User: The target is a lysozyme from Actinomadura: MIFGVDVASYQGEPDWEAVHGDGIKFAFSKVTEGTGYTNPTWGHNRDKMAALGDDFLPGTYHFLHGGDGADQARYFLDKAGDVSDLAVALDVEASGADAATARDWVSEFKDRTDGHPVFGYFPRWYWNQTGSPDLGFFDTIWQSHYVNGSGSPESLYEKVKDSWWTEFGGEPISILQFSSSGTVEGISGRCDVNAYRESLADLKALALGRS

The starting minibinder is: MFFESGEVSVAELDRELVRAFFKDIFDDDDSDFSEEEIDKAFDEFMDALDKAGDISYYDLFNLMQDFIEDYIENR

Computed backbone of the complex, before any changes:
Amino acid sequence: MIFGVDVASYQGEPDWEAVHGDGIKFAFSKVTEGTGYTNPTWGHNRDKMAALGDDFLPGTYHFLHGGDGADQARYFLDKAGDVSDLAVALDVEASGADAATARDWVSEFKDRTDGHPVFGYFPRWYWNQTGSPDLGFFDTIWQSHYVNGSGSPESLYEKVKDSWWTEFGGEPISILQFSSSGTVEGISGRCDVNAYRESLADLKALALGRS
Amino acid sequence: MFFESGEVSVAELDRELVRAFFKDIFDDDDSDFSEEEIDKAFDEFMDALDKAGDISYYDLFNLMQDFIEDYIENR
């Protein structure tokens, strides 16, 4: 089992060497939102995560708005650059964003990246609110189910139930976001913490489409 | 939880979406609260929030978590 974080502008500029030294093996950084917002800390996160080498998987996410999914995918790629060595996630939880928009984003993204894998973050509360759509257009699911309290990823994970990995509509998931109140060296305040149940090598194979 | 960029006025929030999210945090399976109690807590949260003016979605989420944690602990 390995732990990861996800960050946006609210985490400022993390000390990624300290984050990695605290045992974190992967991260997702916000890059873009809709067609008009770029995370100001993306450049810092990309450069610093890349410097950690092979014992870390750097990643990206796009925060989906309602409207044109293909335009948003093009905007994401314009700002993210070459994603061939990056995990890529699409976050579907904003008012007006739906599975049809998400599907258009994934289709355009894959056409431009020769089929690069996409993690779908579609939280259960929003999935239920929007009619429980088929999520099979994602390569894998990133689910959320939070434990109470705050602390290290390891201490918080002790409260996670095995059923939480399979309870989301029977869909297989790869990453569980299990708290928004994690404490990690190099990040000020509380942050989102995530688990992947296999090795970093297995996560890289999944995320980068490599065997 | 991921957050939309910028600030929002409380009056412009999608109340049904905020309620769905509030309920998801509150429905921790260790809690004995009824649907009616959760709805009452949500109304209390929204009444308190109406005094805040413009806020970021990040601050909204943190206020909501703190409110729910306090509500559960003081039942």
């Amino acid at each position: 089992m390995i732990f990861g974080v996800d960050v946006a502008s609210y985490q400022g500029e993390p000390d990624w060497e300290a984050v990695h030294g605290d045992g974190i093996k992967f991260a997702f950084s916000k890059v873009t939102e809709g067609t008009g917002y770029t995370n100001p800390t993306w450049g810092h996160n990309r450069d610093k995560m890349a410097a950690l080498g092979d014992d870390f998987l750097p990643g990206t996410y796009h925060f989906l708005h309602g409207g044109d999914g293909a335009d948003q995918a093009r905007y994401f790629l314009d700002k993210a650059g070459d994603v061939s060595d990056l995990a890529v996630a699409l976050d579907v939880e904003a008012s007006g964003a739906d599975a049809a928009t998400a599907r258009d984003w994934v289709s355009e993204f894959k056409d431009r990246t020769d089929g690069h894998p996409v993690f779908g973050y579609f939280p259960r509360w929003y999935w239920n609110q929007t009619g429980s759509p088929d999520l099979g257009f994602f390569d894998t699911i990133w689910q959320s189910h939070y434990v109470n309290g705050s602390g290290s990823p390891e201490s918080l994970y002790e409260k996670v139930k095995d059923s939480w990995w399979t309870e989301f509509g029977g869909e297989p998931i790869s990453i569980l976001q299990f708290s928004s109140s994690g404490t990690v060296e190099g990040i000020s305040g509380r942050c989102d913490v995530n688990a992947y149940r296999e090795s970093l090598a297995d996560l890289k194979a999944l995320a980068l489409g490599r065997s | 939880m991921f957050f939309e960029s910028g600030e929002v006025s409380v009056a412009e929030l999608d109340r049904e979406l905020v309620r769905a999210f509030f309920k998801d945090i509150f429905d921790d399976d260790d809690s004995d609260f009824s649907e009616e109690e959760i709805d009452k807590a949500f109304d209390e949260f929204m009444d308190a929030l109406d005094k805040a003016g413009d806020i970021s979605y990040y601050d909204l989420f943190n206020l909501m978590q703190d409110f729910i944690e306090d509500y559960i602990e003081n039942r």

Where does it sit?

Expert: Its N-terminal loop lies among target D6, K30, E33, Y61 and Y121. Its first helix rests against target W125, and its third against Y10, S180 and R190. All structures and binding outcomes here are computed, not measured. Mutations are always in the binder, and the residues they touch are the target's.

User: Loop residue D29 has no steady contact, and N62 in the third helix grazes R190. Do D29→E and N62→Q improve binding, or are they a liability?

Expert: Neither; they're predicted to be neutral, so the starting design stays. Neither new side chain finds a lasting partner.

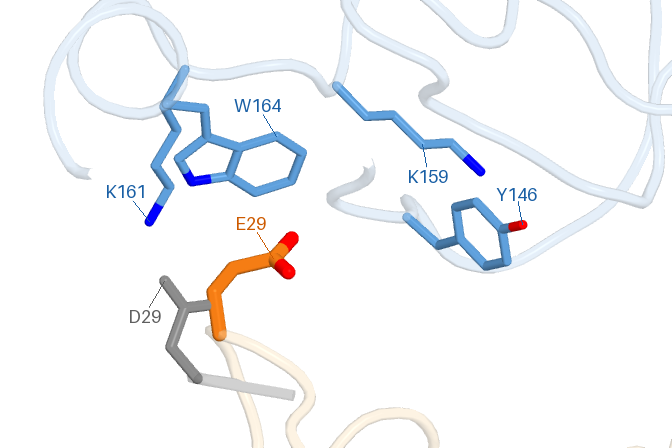
D29→E near target Y146, K161 and W164, with the old side chain gray, the new one orange and target residues blue. Dashes in these pictures mark polar contacts in a single prediction; the description keeps to bonds found in a majority of the models.

User: F2 sits among target D6, Y61, F63, D91, E93, Y121 and W142. S5 hydrogen-bonds to E33 and touches Y37. Up, down or flat for F2→L, S5→E and N62→M?

Expert: Up, in the prediction, making this the best design so far. L2 keeps most of the pocket contacts, while M62 only grazes R190. E5 gains a salt bridge to K30 and a hydrogen bond to Y37, which may outweigh repulsion from E33, though no mutation is isolated.

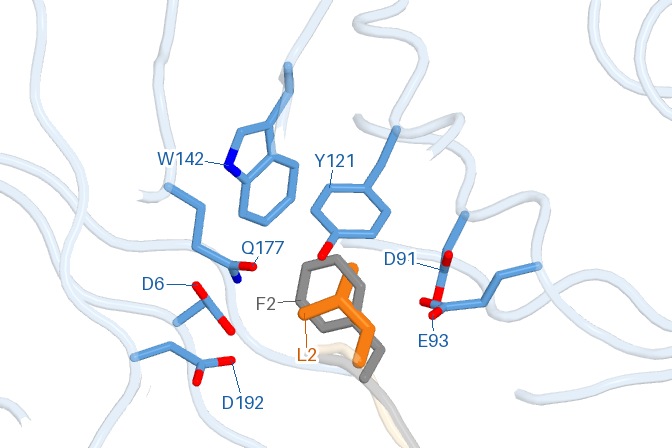
F2→L among target D6, D91, Y121 and W142.

User: First-helix D24 pairs with target R124 and lies against W125. In the following loop, D28 has no steady contact and D30 pairs with K161. Would I regret ordering D24→A, D28→G and D30→G?

Expert: Probably; predicted binding gets much worse, with no reliable placement of the binder. Removing two salt-bridging carboxylates is a plausible cause.

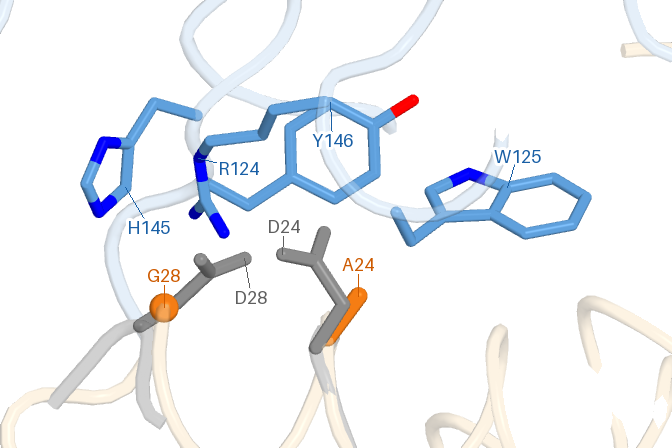
D24→A and D28→G overlaid on the earlier pose, near target R124, W125 and H145.

User: L2 occupies the pocket, E5 pairs with K30, and first-helix L17 rests on target S95, W125, Y126 and Q129. Are L2→R, E5→D and L17→R an improvement or a liability?

Expert: A predicted liability. R2 gives up the pocket for a salt bridge to D192, and R17 shifts toward E93 and A94, keeping W125. D5 still reaches K30. The lost hydrophobic packing may matter more than the new charge pair.

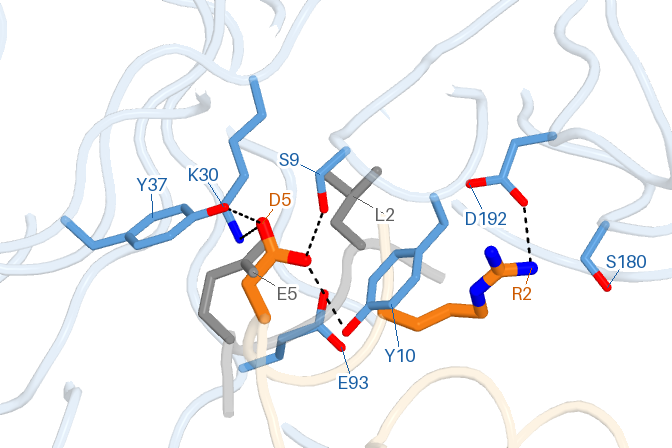
L2→R and E5→D near target K30, Y37 and D192.

User: E4 touches target F63 and sits near the like-charged E33. On the third helix, Q65 hydrogen-bonds to S180, and E69 to the G149 backbone. Which way does binding go with E4→S, Q65→I and E69→D?

Expert: Up, as modelled, and this becomes the best design so far. S4 replaces repulsion with a hydrogen bond to E33, I65 lies against Y146, and D69 adds a hydrogen bond to N148. Any of these could contribute.

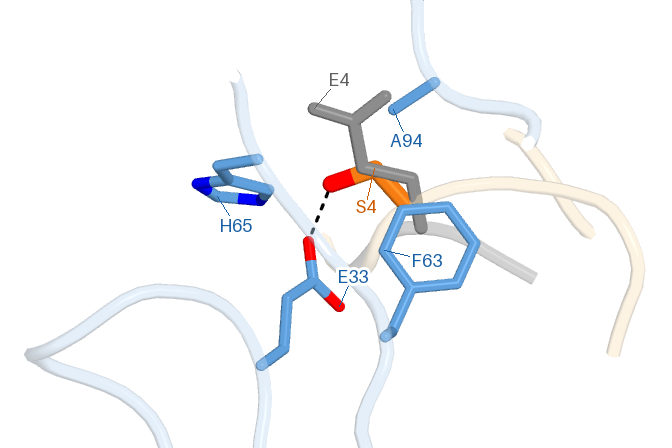
E4→S beside target E33 and F63.

User: L17 now touches target S95, Y126 and Q129, and M62 leans on R190. Would I regret L17→G with M62→L?

Expert: Probably; predicted binding gets worse. L62 still contacts R190, but G17 only brushes W125 and Q129. Glycine is the likelier culprit, since it removes packing and tends to destabilize helices.

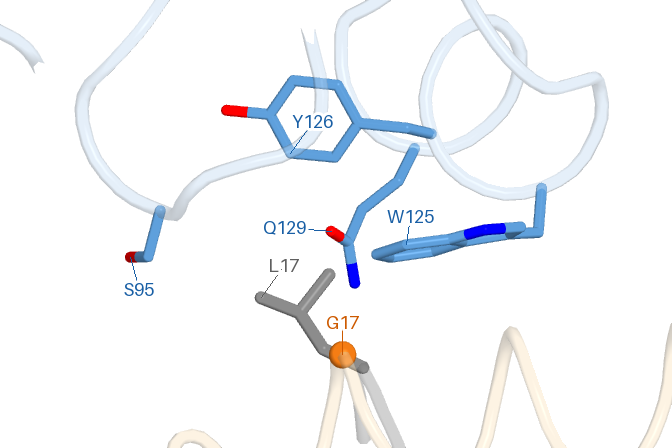
L17→G facing target S95, W125, Y126 and Q129.

User: M1 lightly touches target D6, E93 and D192, loop residue D14 grazes S95, and M62 contacts R190. Do M1→A, D14→L and M62→R help or hurt?

Expert: They're predicted to hurt badly, leaving no trustworthy pose. R62 could repel target R190, but the other mutations may share the blame.

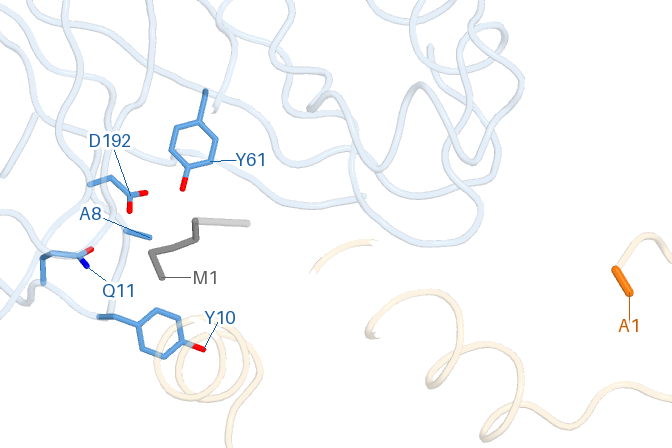
M1→A overlaid on the earlier pose, near target Y10, Y61 and D192.

User: F3 grazes target F63. First-helix F21 and D24 both rest on W125, and D24 pairs with R124. Up, down or flat for F3→L, F21→Y and D24→E?

Expert: Flat, by prediction, so these aren't kept. L3's backbone hydrogen-bonds to K30, Y21 hydrogen-bonds to E93, and E24 preserves the salt bridge. Binder L17 loses its packing, however, perhaps cancelling the gains.

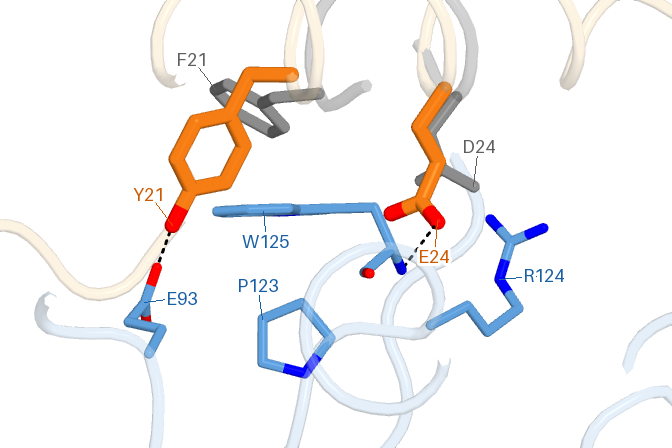
D24→E and F21→Y near target E93, R124 and W125.

User: E5 bonds to target S9, K30 and Y37, D29 skims H145 and W164, and third-helix Y58 lies against Y10. Would I regret E5→R, D29→M and Y58→L?

Expert: Probably; predicted binding falls sharply, and no dependable complex emerges. Arginine would put a positive charge beside K30, and leucine gives up a ring against Y10. Either could be costly.

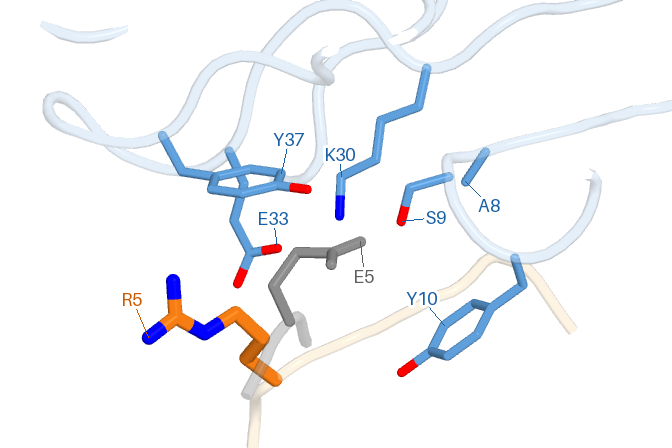
E5→R near target K30, E33 and Y37.

User: L2 contacts target Y121, and I65 contacts Y146. Are L2→Q and I65→K a gain or a liability?

Expert: A large liability in the prediction. Q2 hydrogen-bonds to D6 and Y121, but K65 leaves Y146, and binder M62 loses R190. The new bonds may not repay the cost of burying an amide and losing hydrophobic contact.

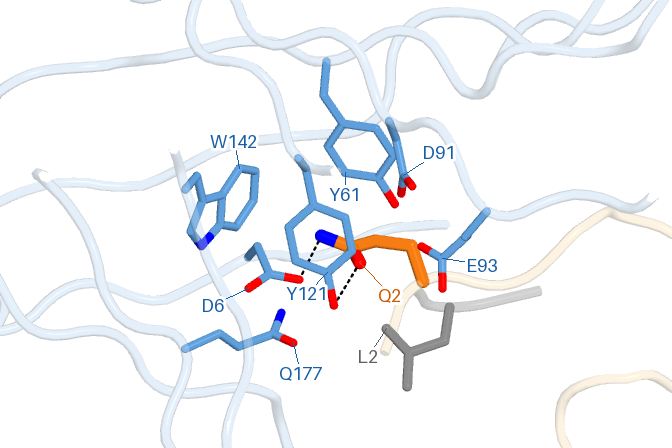
L2→Q among target D6, Y61, D91 and Y121.

User: E5 pairs with target K30, D14 grazes S95, and first-helix A20 brushes W125 and Q129. Up, down or flat for E5→D, D14→N and A20→L?

Expert: Down, as computed. D5 keeps the polar bonds but no longer packs against E33, and N14 has no steady contact. L20 meets Q129 while binder L17 loses S95 and Y126, so the added bulk may displace its neighbor.

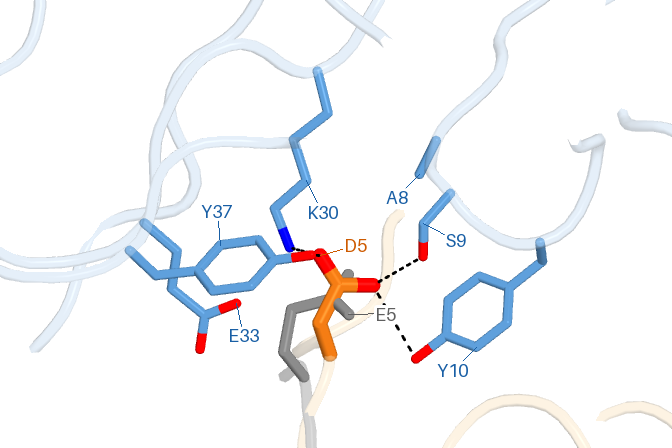
E5→D near target S9, K30, E33 and Y37.

User: E5 and third-helix D66 form salt bridges to target K30 and R190, respectively, while D29 skims H145 and W164. Would I regret E5→L, D29→N and D66→G?

Expert: Probably; predicted binding is far worse, and the binder's position becomes uncertain. Both salt bridges lose their acid and a helix gains a glycine, so there are several possible causes.

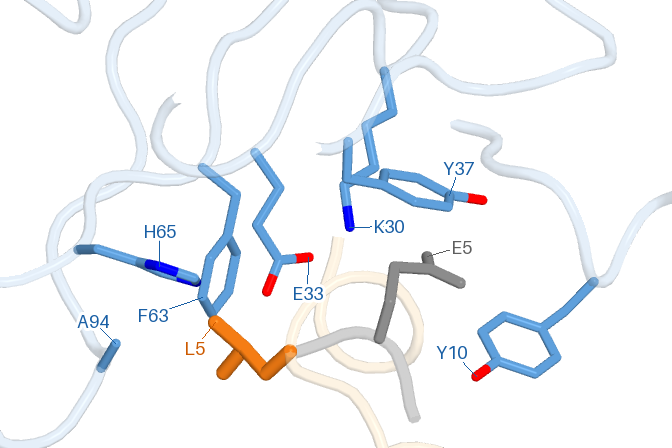
E5→L overlaid on the earlier pose, near target K30, E33 and Y37.

User: F3 grazes target F63, D28 has no steady partner, and D30 pairs with K161. Do F3→Y, D28→G and D30→E help or hurt?

Expert: They're predicted to help, giving a new best design so far. Y3 lies against Y10 and hydrogen-bonds to D192 and, through its backbone, K30. E30 keeps the salt bridge and adds packing on K161. G28 makes only light contacts, and its presence here suggests that the earlier collapse owed more to D24→A or D30→G.

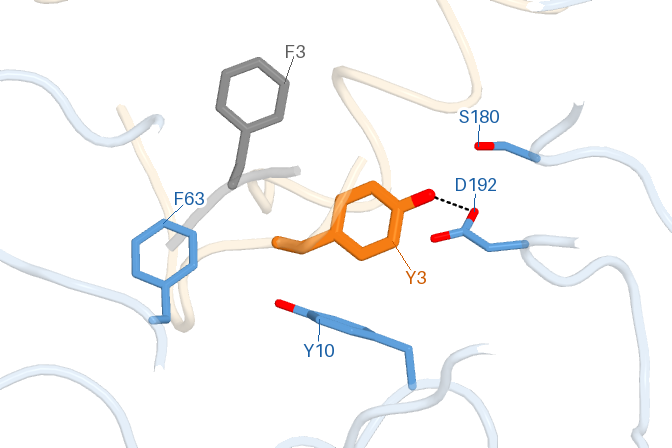
F3→Y near target Y10, F63 and D192.

User: On the third helix, F67 has no steady contact and I68 grazes target N148. Up, down or flat for F67→Y and I68→V?

Expert: Up, in the prediction, so both are kept. Neither new residue steadily touches the target, so direct contacts don't explain it. Elsewhere, binder M1 gains W125 and S180 and D14 bonds to S95, while Y3 loses its bond to D192.

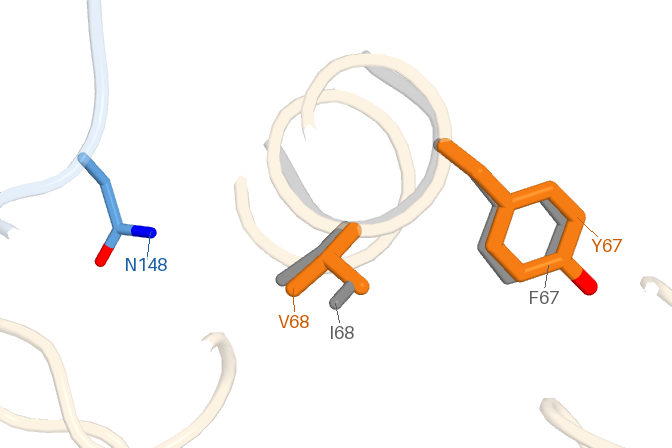
I68→V and F67→Y, with target N148.

User: F26 in the first helix and E44 in the second have no steady contacts, and loop residue S56 grazes target Y10. Would I regret F26→M, E44→K and S56→P?

Expert: Not really; predicted binding is about unchanged, and they aren't kept. None holds a target contact, and gains near H145 and Y146 may offset losses at Y10, R124 and S180.

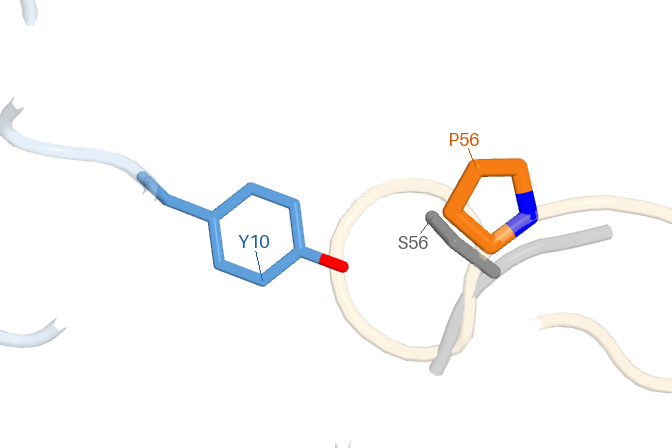
S56→P near target Y10.

User: Which design is best overall?

Expert: The F67→Y, I68→V variant, with the earlier retained mutations. It has a confident modelled interface and is predicted to bind far better than the start: MLYSEGEVSVAELDRELVRAFFKDIFDGDESDFSEEEIDKAFDEFMDALDKAGDISYYDLFMLMIDYVDDYIENR

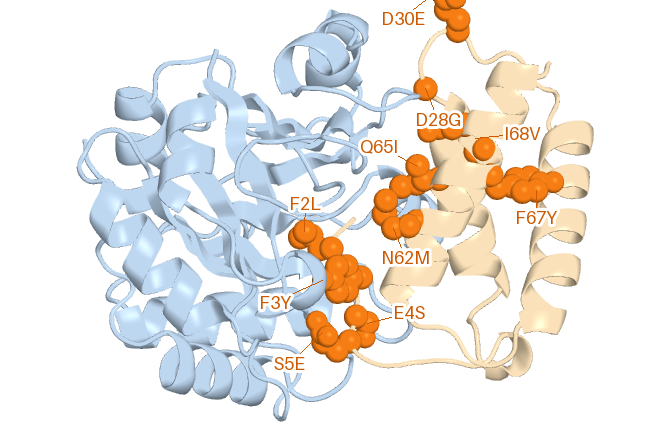
The final complex, with the target pale blue, the binder pale orange and side chains that differ from the start as orange spheres.

User: What does this target want from a binder?

Expert: Mutations came in groups, so individual preferences are inferences. In the N-terminal loop, the predictions favor leucine at binder position 2 for the pocket around target Y61, Y121 and W142, tyrosine at 3 against Y10, serine at 4 beside E33, and glutamate at 5 for K30 and Y37.

On the helices, they favor hydrophobic or aromatic side chains: binder L17 and F21 around target W125, Y58 on Y10, F61 and I65 on Y146, and M62 on R190. Acids at binder 24 and 27 meet target R124, those at 30 and 66 meet K161 and R190, and D69 bonds to N148.

The predictions argue against polar or charged replacements at binder position 2, glycine or arginine at 17, positive charge at 5, 62 or 65, and removing the acids that pair with the target's lysines and arginines.